# Antibody Fv substitutions against a Eubacteriales inorganic diphosphatase

The target is an inorganic diphosphatase from Eubacteriales, an enzyme that hydrolyzes pyrophosphate. Its binding site combines a histidine- and proline-rich loop with a neighboring acidic patch.

Target sequence: MKRSVTVIVDRPLGSTHPAHPGLVYPVNYGYVPGVIAADGEEQDAYILGSDEPVRQFTGVLAAVVYRRDDVEEKWVVVPVDADFTEAEIARLIDFQEQYFNSTVHLCGD

Starting Fv: VH: QVQLVESGGNVVQPGRSLRLSCTASGFTFSDHDMHWVRQAPDKGLEWVAIIDYETGKKFYADSVKGRFTISRDNSKDTLYLQMNSLRAEDTAVYYCAKDAKDSGPHVYMDVWGQGTTVTVSS VL: DIQMTQSPSTLSASVGDRVTITCRASQSIKKDLAWYQQKPGKAPKLLIYKASSLESGVPSRFSGSGSGTEFTLTISGLQPDDFATYYCQQDYDRITFGQGTKVEIK

The predicted pose of the binder on its target:
């Protein structure tokens, strides 16, 4: 059974990053309260399978994104019972991950 | 070597216009967001504008919005700042700066030019 | 806008000292903070990005720490080359600099 996760969204789907005019978020992006990542901040997460901008989202941890040239990890959170392939996840997060040396690893396999 | 060279700074009267240029070398200019940052005499740094490398979208500081226009010509590896309706408060050294990374939420400038001086006085 | 307040505005120090400069944000900026060094008559130089990552070619005596609203730049074993003005910069919401901290020879 995949881990239940609540994400607080600080970059809603469709929003432009306020410091980076070319960065539009095609997915909701945020952080997981109470989970501390290696960089000392709360764990960042992509939300896939949600078609509307939201302020928070509760789903399941489906994958972890590892960046080989950085200590940062990113979580991928999806609706309960949603199935995403590694390839689908990679495409959906490429808007940001294309600039890093990263890999997607499915959870619960 | 990565290098940025600004030009076009001058002494002008209030209300006039001036265009700054910044010529880039040593990196693929078309792959990077670019910035203008200014510094008034004996003052701190003030961010002025950014232009996105891919879409050409732009943000400006409130102090210059509506008066200044950032632009780029990737065929010439050149960044521009068109400054209209100049005011005394625009007197500063103007730096061209290369965005270190153009991905995700991170915006910081890893290479700066030596600056060009704009003086607006009556 | 997010206000970035540096302290102190000026500090006097001797070669070999450990120097700490503080930057405070008016709201959380997570780790979206960079530090720059500027010497008189020169362009700023990037030292630290993402609060604590050292830019290539910057001496290891420089370090950054902090998250949320409070950040520090530390220079361990101050050298003559380090007498300069230091600026923090946030990029969480638009782009703003702190007002600067000048490090002077005591």

Binder residues are marked HC (heavy chain) or LC (light chain) and numbered sequentially along each chain; unmarked residues belong to the target. All structures and binding changes are computed, not measured. Each design is built on, and compared with, the best so far, called the template.

## HC p.Asp99Met + LC p.Arg94Val

HC Asp99 (CDR-H3) has no steady target contact, and LC Arg94 (CDR-L3) grazes Pro18 and Ala19. The variant is predicted to bind tighter and becomes the template. HC Met99 packs on His20, while LC Val94 only brushes Pro18. Uncharged side chains may suit this loop, but neither substitution is tested alone.

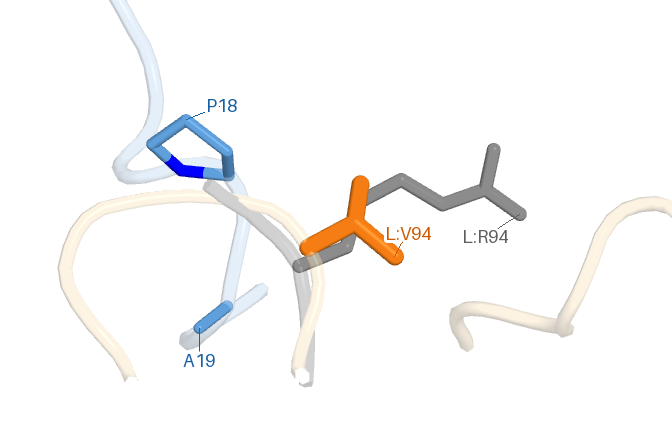
LC p.Arg94Val near Pro18 and Ala19, with the old side chain gray, the new one orange and target residues blue. In every panel, a dashed line is a polar contact in that particular model; the description keeps to bonds found in a majority of the models.

## HC p.His106Tyr

HC His106 (CDR-H3) lacks a steady contact. Replacing it improves predicted binding, and the substitution is carried forward. HC Tyr106 packs on Phe100, and the backbones of HC Gly104 and HC Pro105 hydrogen-bond to His20 and His17, respectively. The larger ring probably helps seat CDR-H3.

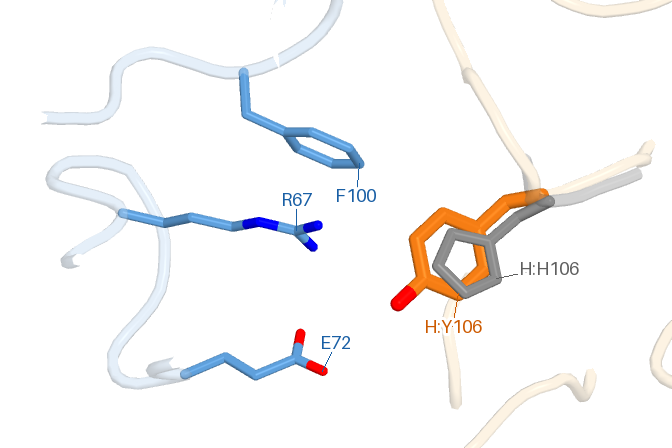
HC p.His106Tyr with Arg67, Glu72 and Phe100.

## HC p.Tyr106His + LC p.Asp32Glu

HC Tyr106 rests on Phe100, whereas LC Asp32 (CDR-L1) has no stable partner. The pair destabilizes the modelled complex. HC His106 hardly reaches Phe100, HC Pro105 loses its His17 bond, and LC Glu32 gains nothing. This fits the preceding preference for tyrosine.

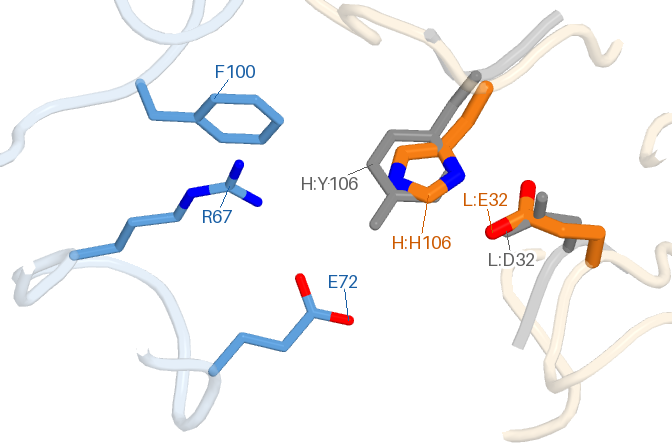
HC p.Tyr106His + LC p.Asp32Glu with Arg67, Glu72 and Phe100.

## HC p.Ile50Leu + HC p.Pro105Ala

HC Ile50 (CDR-H2) packs on Pro21, and HC Pro105 lies against Gln96 and Phe100 while bonding to His17. In silico, affinity declines. HC Leu50 still meets Pro21, but HC Ala105 keeps only the backbone bond, and HC Asp33 loses its hydrogen bond to His20. Proline's packing and rigidity may both matter.

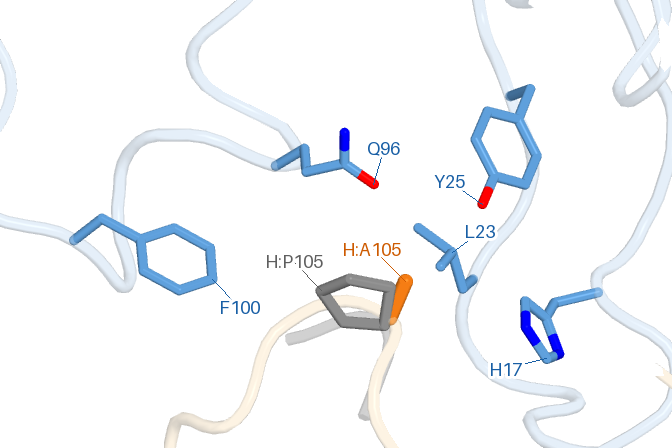
HC p.Pro105Ala with His17, Leu23, Tyr25, Gln96 and Phe100.

## LC p.Tyr92Glu

LC Tyr92 (CDR-L3) hydrogen-bonds to Asp10 and, through its backbone, to Arg11. Introducing glutamate lowers predicted binding. LC Glu92 keeps the backbone bond and adds a salt bridge to Arg11, but sits close to Asp10. Trading a hydrogen bond for charge repulsion likely outweighs the bridge.

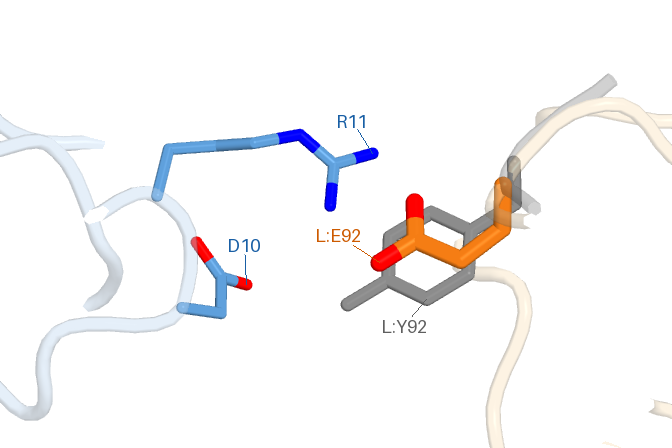
LC p.Tyr92Glu with Asp10 and Arg11.

## HC p.Tyr106Asn + LC p.Tyr92Phe

These tyrosines contact Phe100 (HC) and Asp10 and Arg11 (LC). The variant is predicted to bind more weakly than the template. HC Asn106 leaves Phe100, LC Phe92 lacks the hydroxyl that bonded Asp10, and hydrogen bonds around His17 and His20 break or shift. Either loss could contribute.

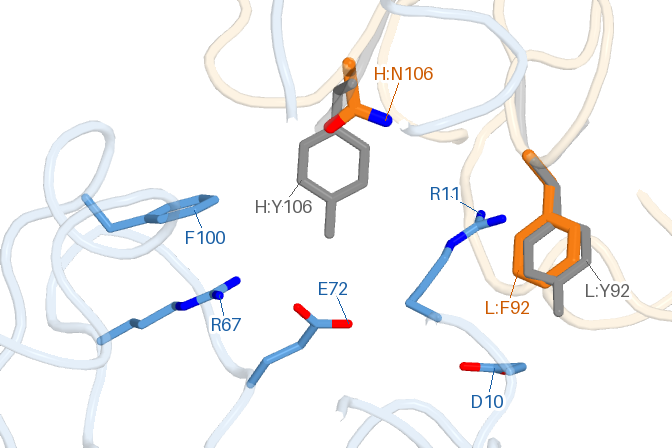
LC p.Tyr92Phe + HC p.Tyr106Asn with Asp10, Arg11, Arg67, Glu72 and Phe100.

## HC p.Asp33Glu + HC p.Gly104Pro

HC Asp33 (CDR-H1) and the HC Gly104 backbone both hydrogen-bond to His20. The substitutions reduce computed binding. HC Glu33 preserves its bond, whereas HC Pro104 packs on Tyr99 and loses the backbone bond, possibly because proline constrains the loop.

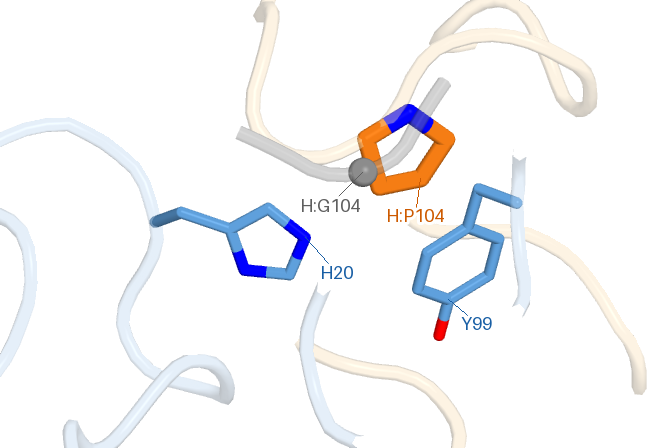
HC p.Gly104Pro with His20 and Tyr99.

## HC p.Gly104Leu + LC p.Ser28Thr

HC Gly104 bonds to His20, and LC Ser28 (CDR-L1) skims Glu41. The modelled complex is destabilized. HC Leu104 packs on His20 and Tyr99 without the backbone bond, and LC Thr28 makes no steady contact. CDR-H3 loses its Phe100 packing, suggesting a displacement that new LC Lys31 salt bridges to Asp39 and Glu72 do not offset.

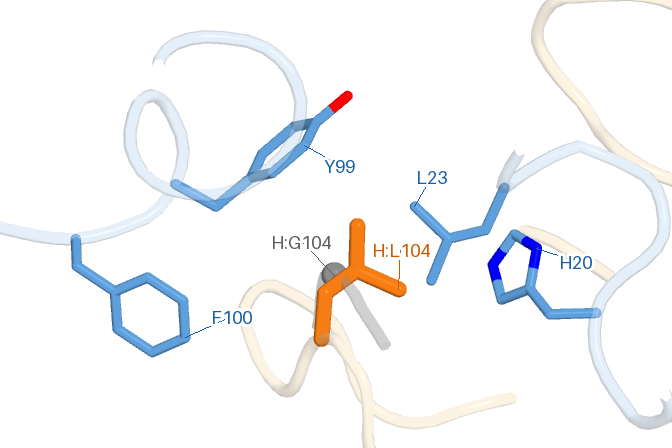
HC p.Gly104Leu with His20, Leu23, Tyr99 and Phe100.

## HC p.Gly104Asn + LC p.Ser28Gly

The same two residues, contacting His20 and Glu41, are replaced differently. Computed affinity falls below the template's. HC Asn104 bonds to His20 through its side chain instead, HC Pro105 loses its His17 bond, and LC Gly28 has no steady contact. Glycine may best allow the required backbone shape at HC 104, though every replacement there has a companion substitution.

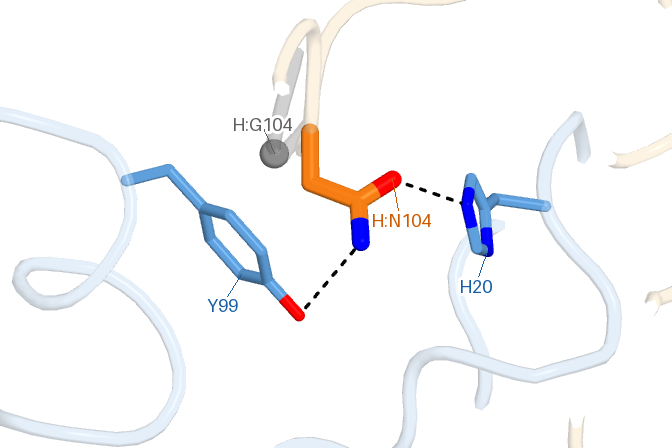
HC p.Gly104Asn with His20 and Tyr99.

## HC p.Asp102Phe + LC p.Ser28Arg

HC Asp102 (CDR-H3) lightly touches Tyr99, as LC Ser28 does Glu41. Introducing the pair gives essentially no shift in predicted binding, and the template stays. HC Phe102 remains marginal, while LC Arg28 forms salt bridges with Asp10 and Glu41 and packs on Tyr31. These contacts do not explain the absence of a gain.

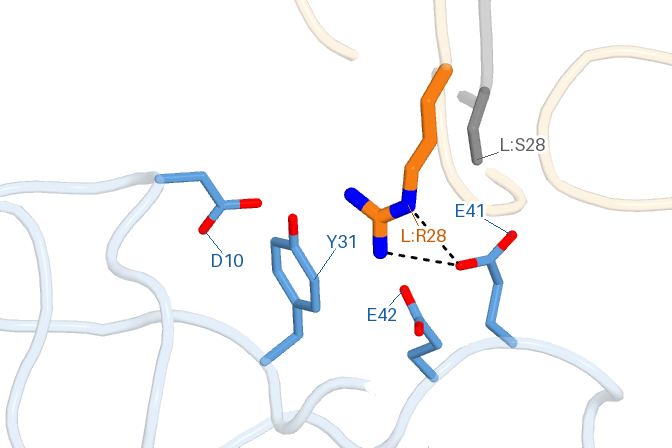
LC p.Ser28Arg with Asp10, Tyr31, Glu41 and Glu42.

## HC p.Asp52Ser + LC p.Val94Phe

HC Asp52 (CDR-H2) packs on Gly22, and LC Val94 brushes Pro18. The variant is predicted to bind far more weakly. HC Ser52 shifts to Pro21, LC Phe94 makes a backbone hydrogen bond with Pro18, and HC Lys57 bonds to Thr16. The contacts offer no clear cause for so large a drop.

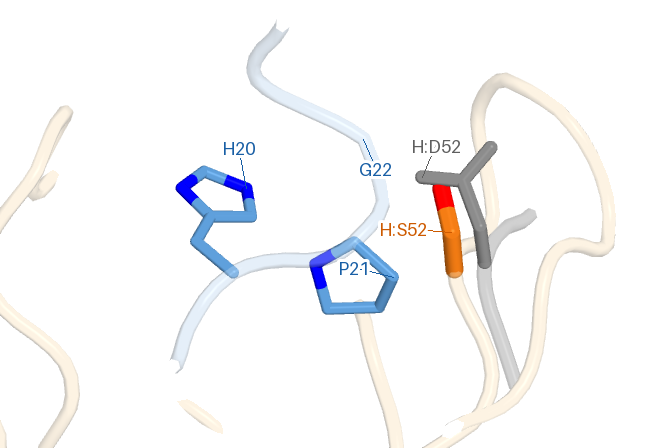
HC p.Asp52Ser with His20, Pro21 and Gly22.

## HC p.Phe59Leu + HC p.Val107Ile

HC Phe59 (CDR-H2) covers Thr16, Pro18 and Pro21, while HC Val107 (CDR-H3) packs on Ala19 and His20. The pair reduces predicted binding. HC Ile107 keeps valine's contacts, but HC Leu59 reaches only Ala19 and Pro21, and HC Pro105 loses its His17 bond. A broad aromatic face may fit this loop better.

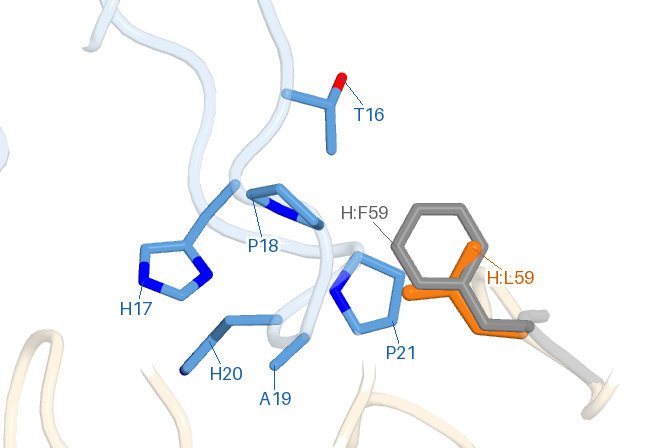
HC p.Phe59Leu with the loop from Thr16 to Pro21.

## LC p.Asp91Glu

LC Asp91 (CDR-L3) makes only glancing contact with His17 and Ala19. Lengthening it strongly destabilizes the modelled complex. LC Glu91 touches the same residues as lightly, and HC Pro105 loses its His17 bond. Retaining the charge appears insufficient.

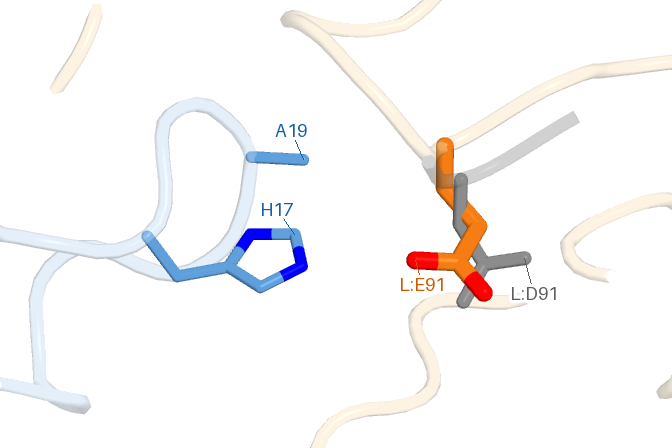
LC p.Asp91Glu with His17 and Ala19.

## LC p.Asp91Gly

Here the same aspartate, beside His17 and Ala19, loses its side chain. In silico, affinity declines sharply. LC Gly91 still grazes both residues, while HC Val107 loses its His20 packing. Direct contacts explain neither result at this position; aspartate may organize the neighboring loops.

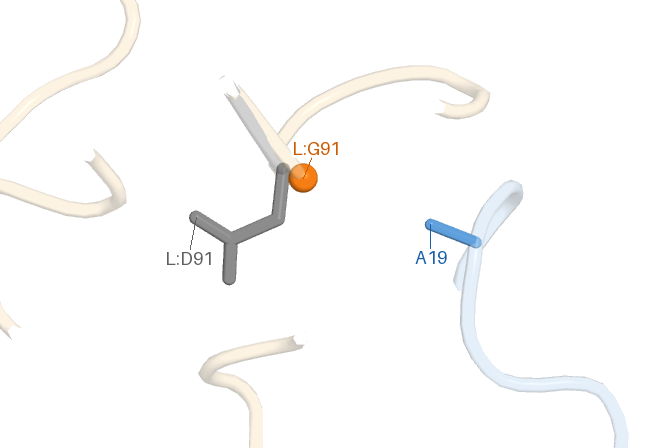
LC p.Asp91Gly with Ala19.

## HC p.Glu54Lys + HC p.Asp102Gly

HC Glu54 (CDR-H2) has no steady contact, and HC Asp102 grazes Tyr99. Introducing both substitutions improves predicted binding, and they are kept. HC Lys54 hydrogen-bonds to Gln98, while HC Gly102 has no stable partner. His20 gains hydrogen bonds from HC Asp52 and HC Ser103 but loses packing from HC Met99 and HC Val107. Lysine's reach, glycine's flexibility or reduced negative charge could each contribute.

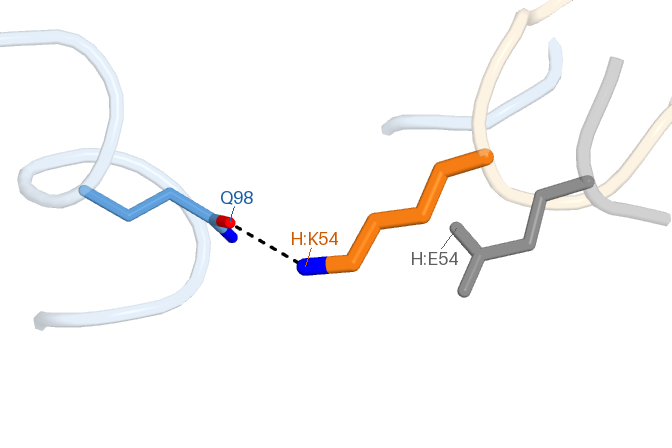
HC p.Glu54Lys with Gln98.

## Resulting design

The best design carries HC p.Glu54Lys + HC p.Asp99Met + HC p.Asp102Gly + HC p.His106Tyr + LC p.Arg94Val. It is predicted to bind far better than the starting Fv, with a confidently modelled interface.

Final Fv: VH: QVQLVESGGNVVQPGRSLRLSCTASGFTFSDHDMHWVRQAPDKGLEWVAIIDYKTGKKFYADSVKGRFTISRDNSKDTLYLQMNSLRAEDTAVYYCAKMAKGSGPYVYMDVWGQGTTVTVSS VL: DIQMTQSPSTLSASVGDRVTITCRASQSIKKDLAWYQQKPGKAPKLLIYKASSLESGVPSRFSGSGSGTEFTLTISGLQPDDFATYYCQQDYDVITFGQGTKVEIK

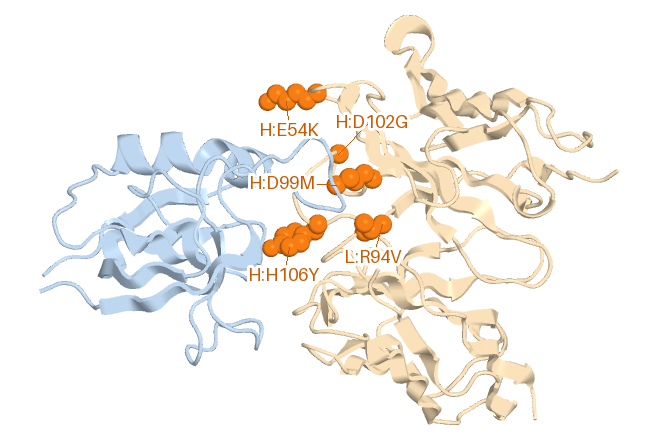
The final complex, with the target pale blue, the binder pale orange and substituted side chains as orange spheres.

## What the predictions favor

At the Thr16–Gly22 loop, the predictions favor polar partners for His20 (HC Asp33, Asp52 and Ser103) and hydrophobic cover from HC Ile50, Phe59 and Val107. In CDR-H3, they favor Gly104 and Pro105 for backbone bonding, and Tyr106, which in the final model packs on target Phe100 and hydrogen-bonds to target Arg67 and Glu72. HC Lys54 supplies a long hydrogen-bond donor for Gln98.

The acidic patch is met by LC Lys30 at Asp10 and Asp44, LC Lys50 at Asp70, and the LC Tyr92 hydroxyl at Asp10, although the LC Lys30 and Lys50 roles are untested by substitution.

The predictions argue against negative charge beside Asp10, side chains at HC 104, smaller residues at HC 106, and replacing LC Asp91, however slight its contacts look.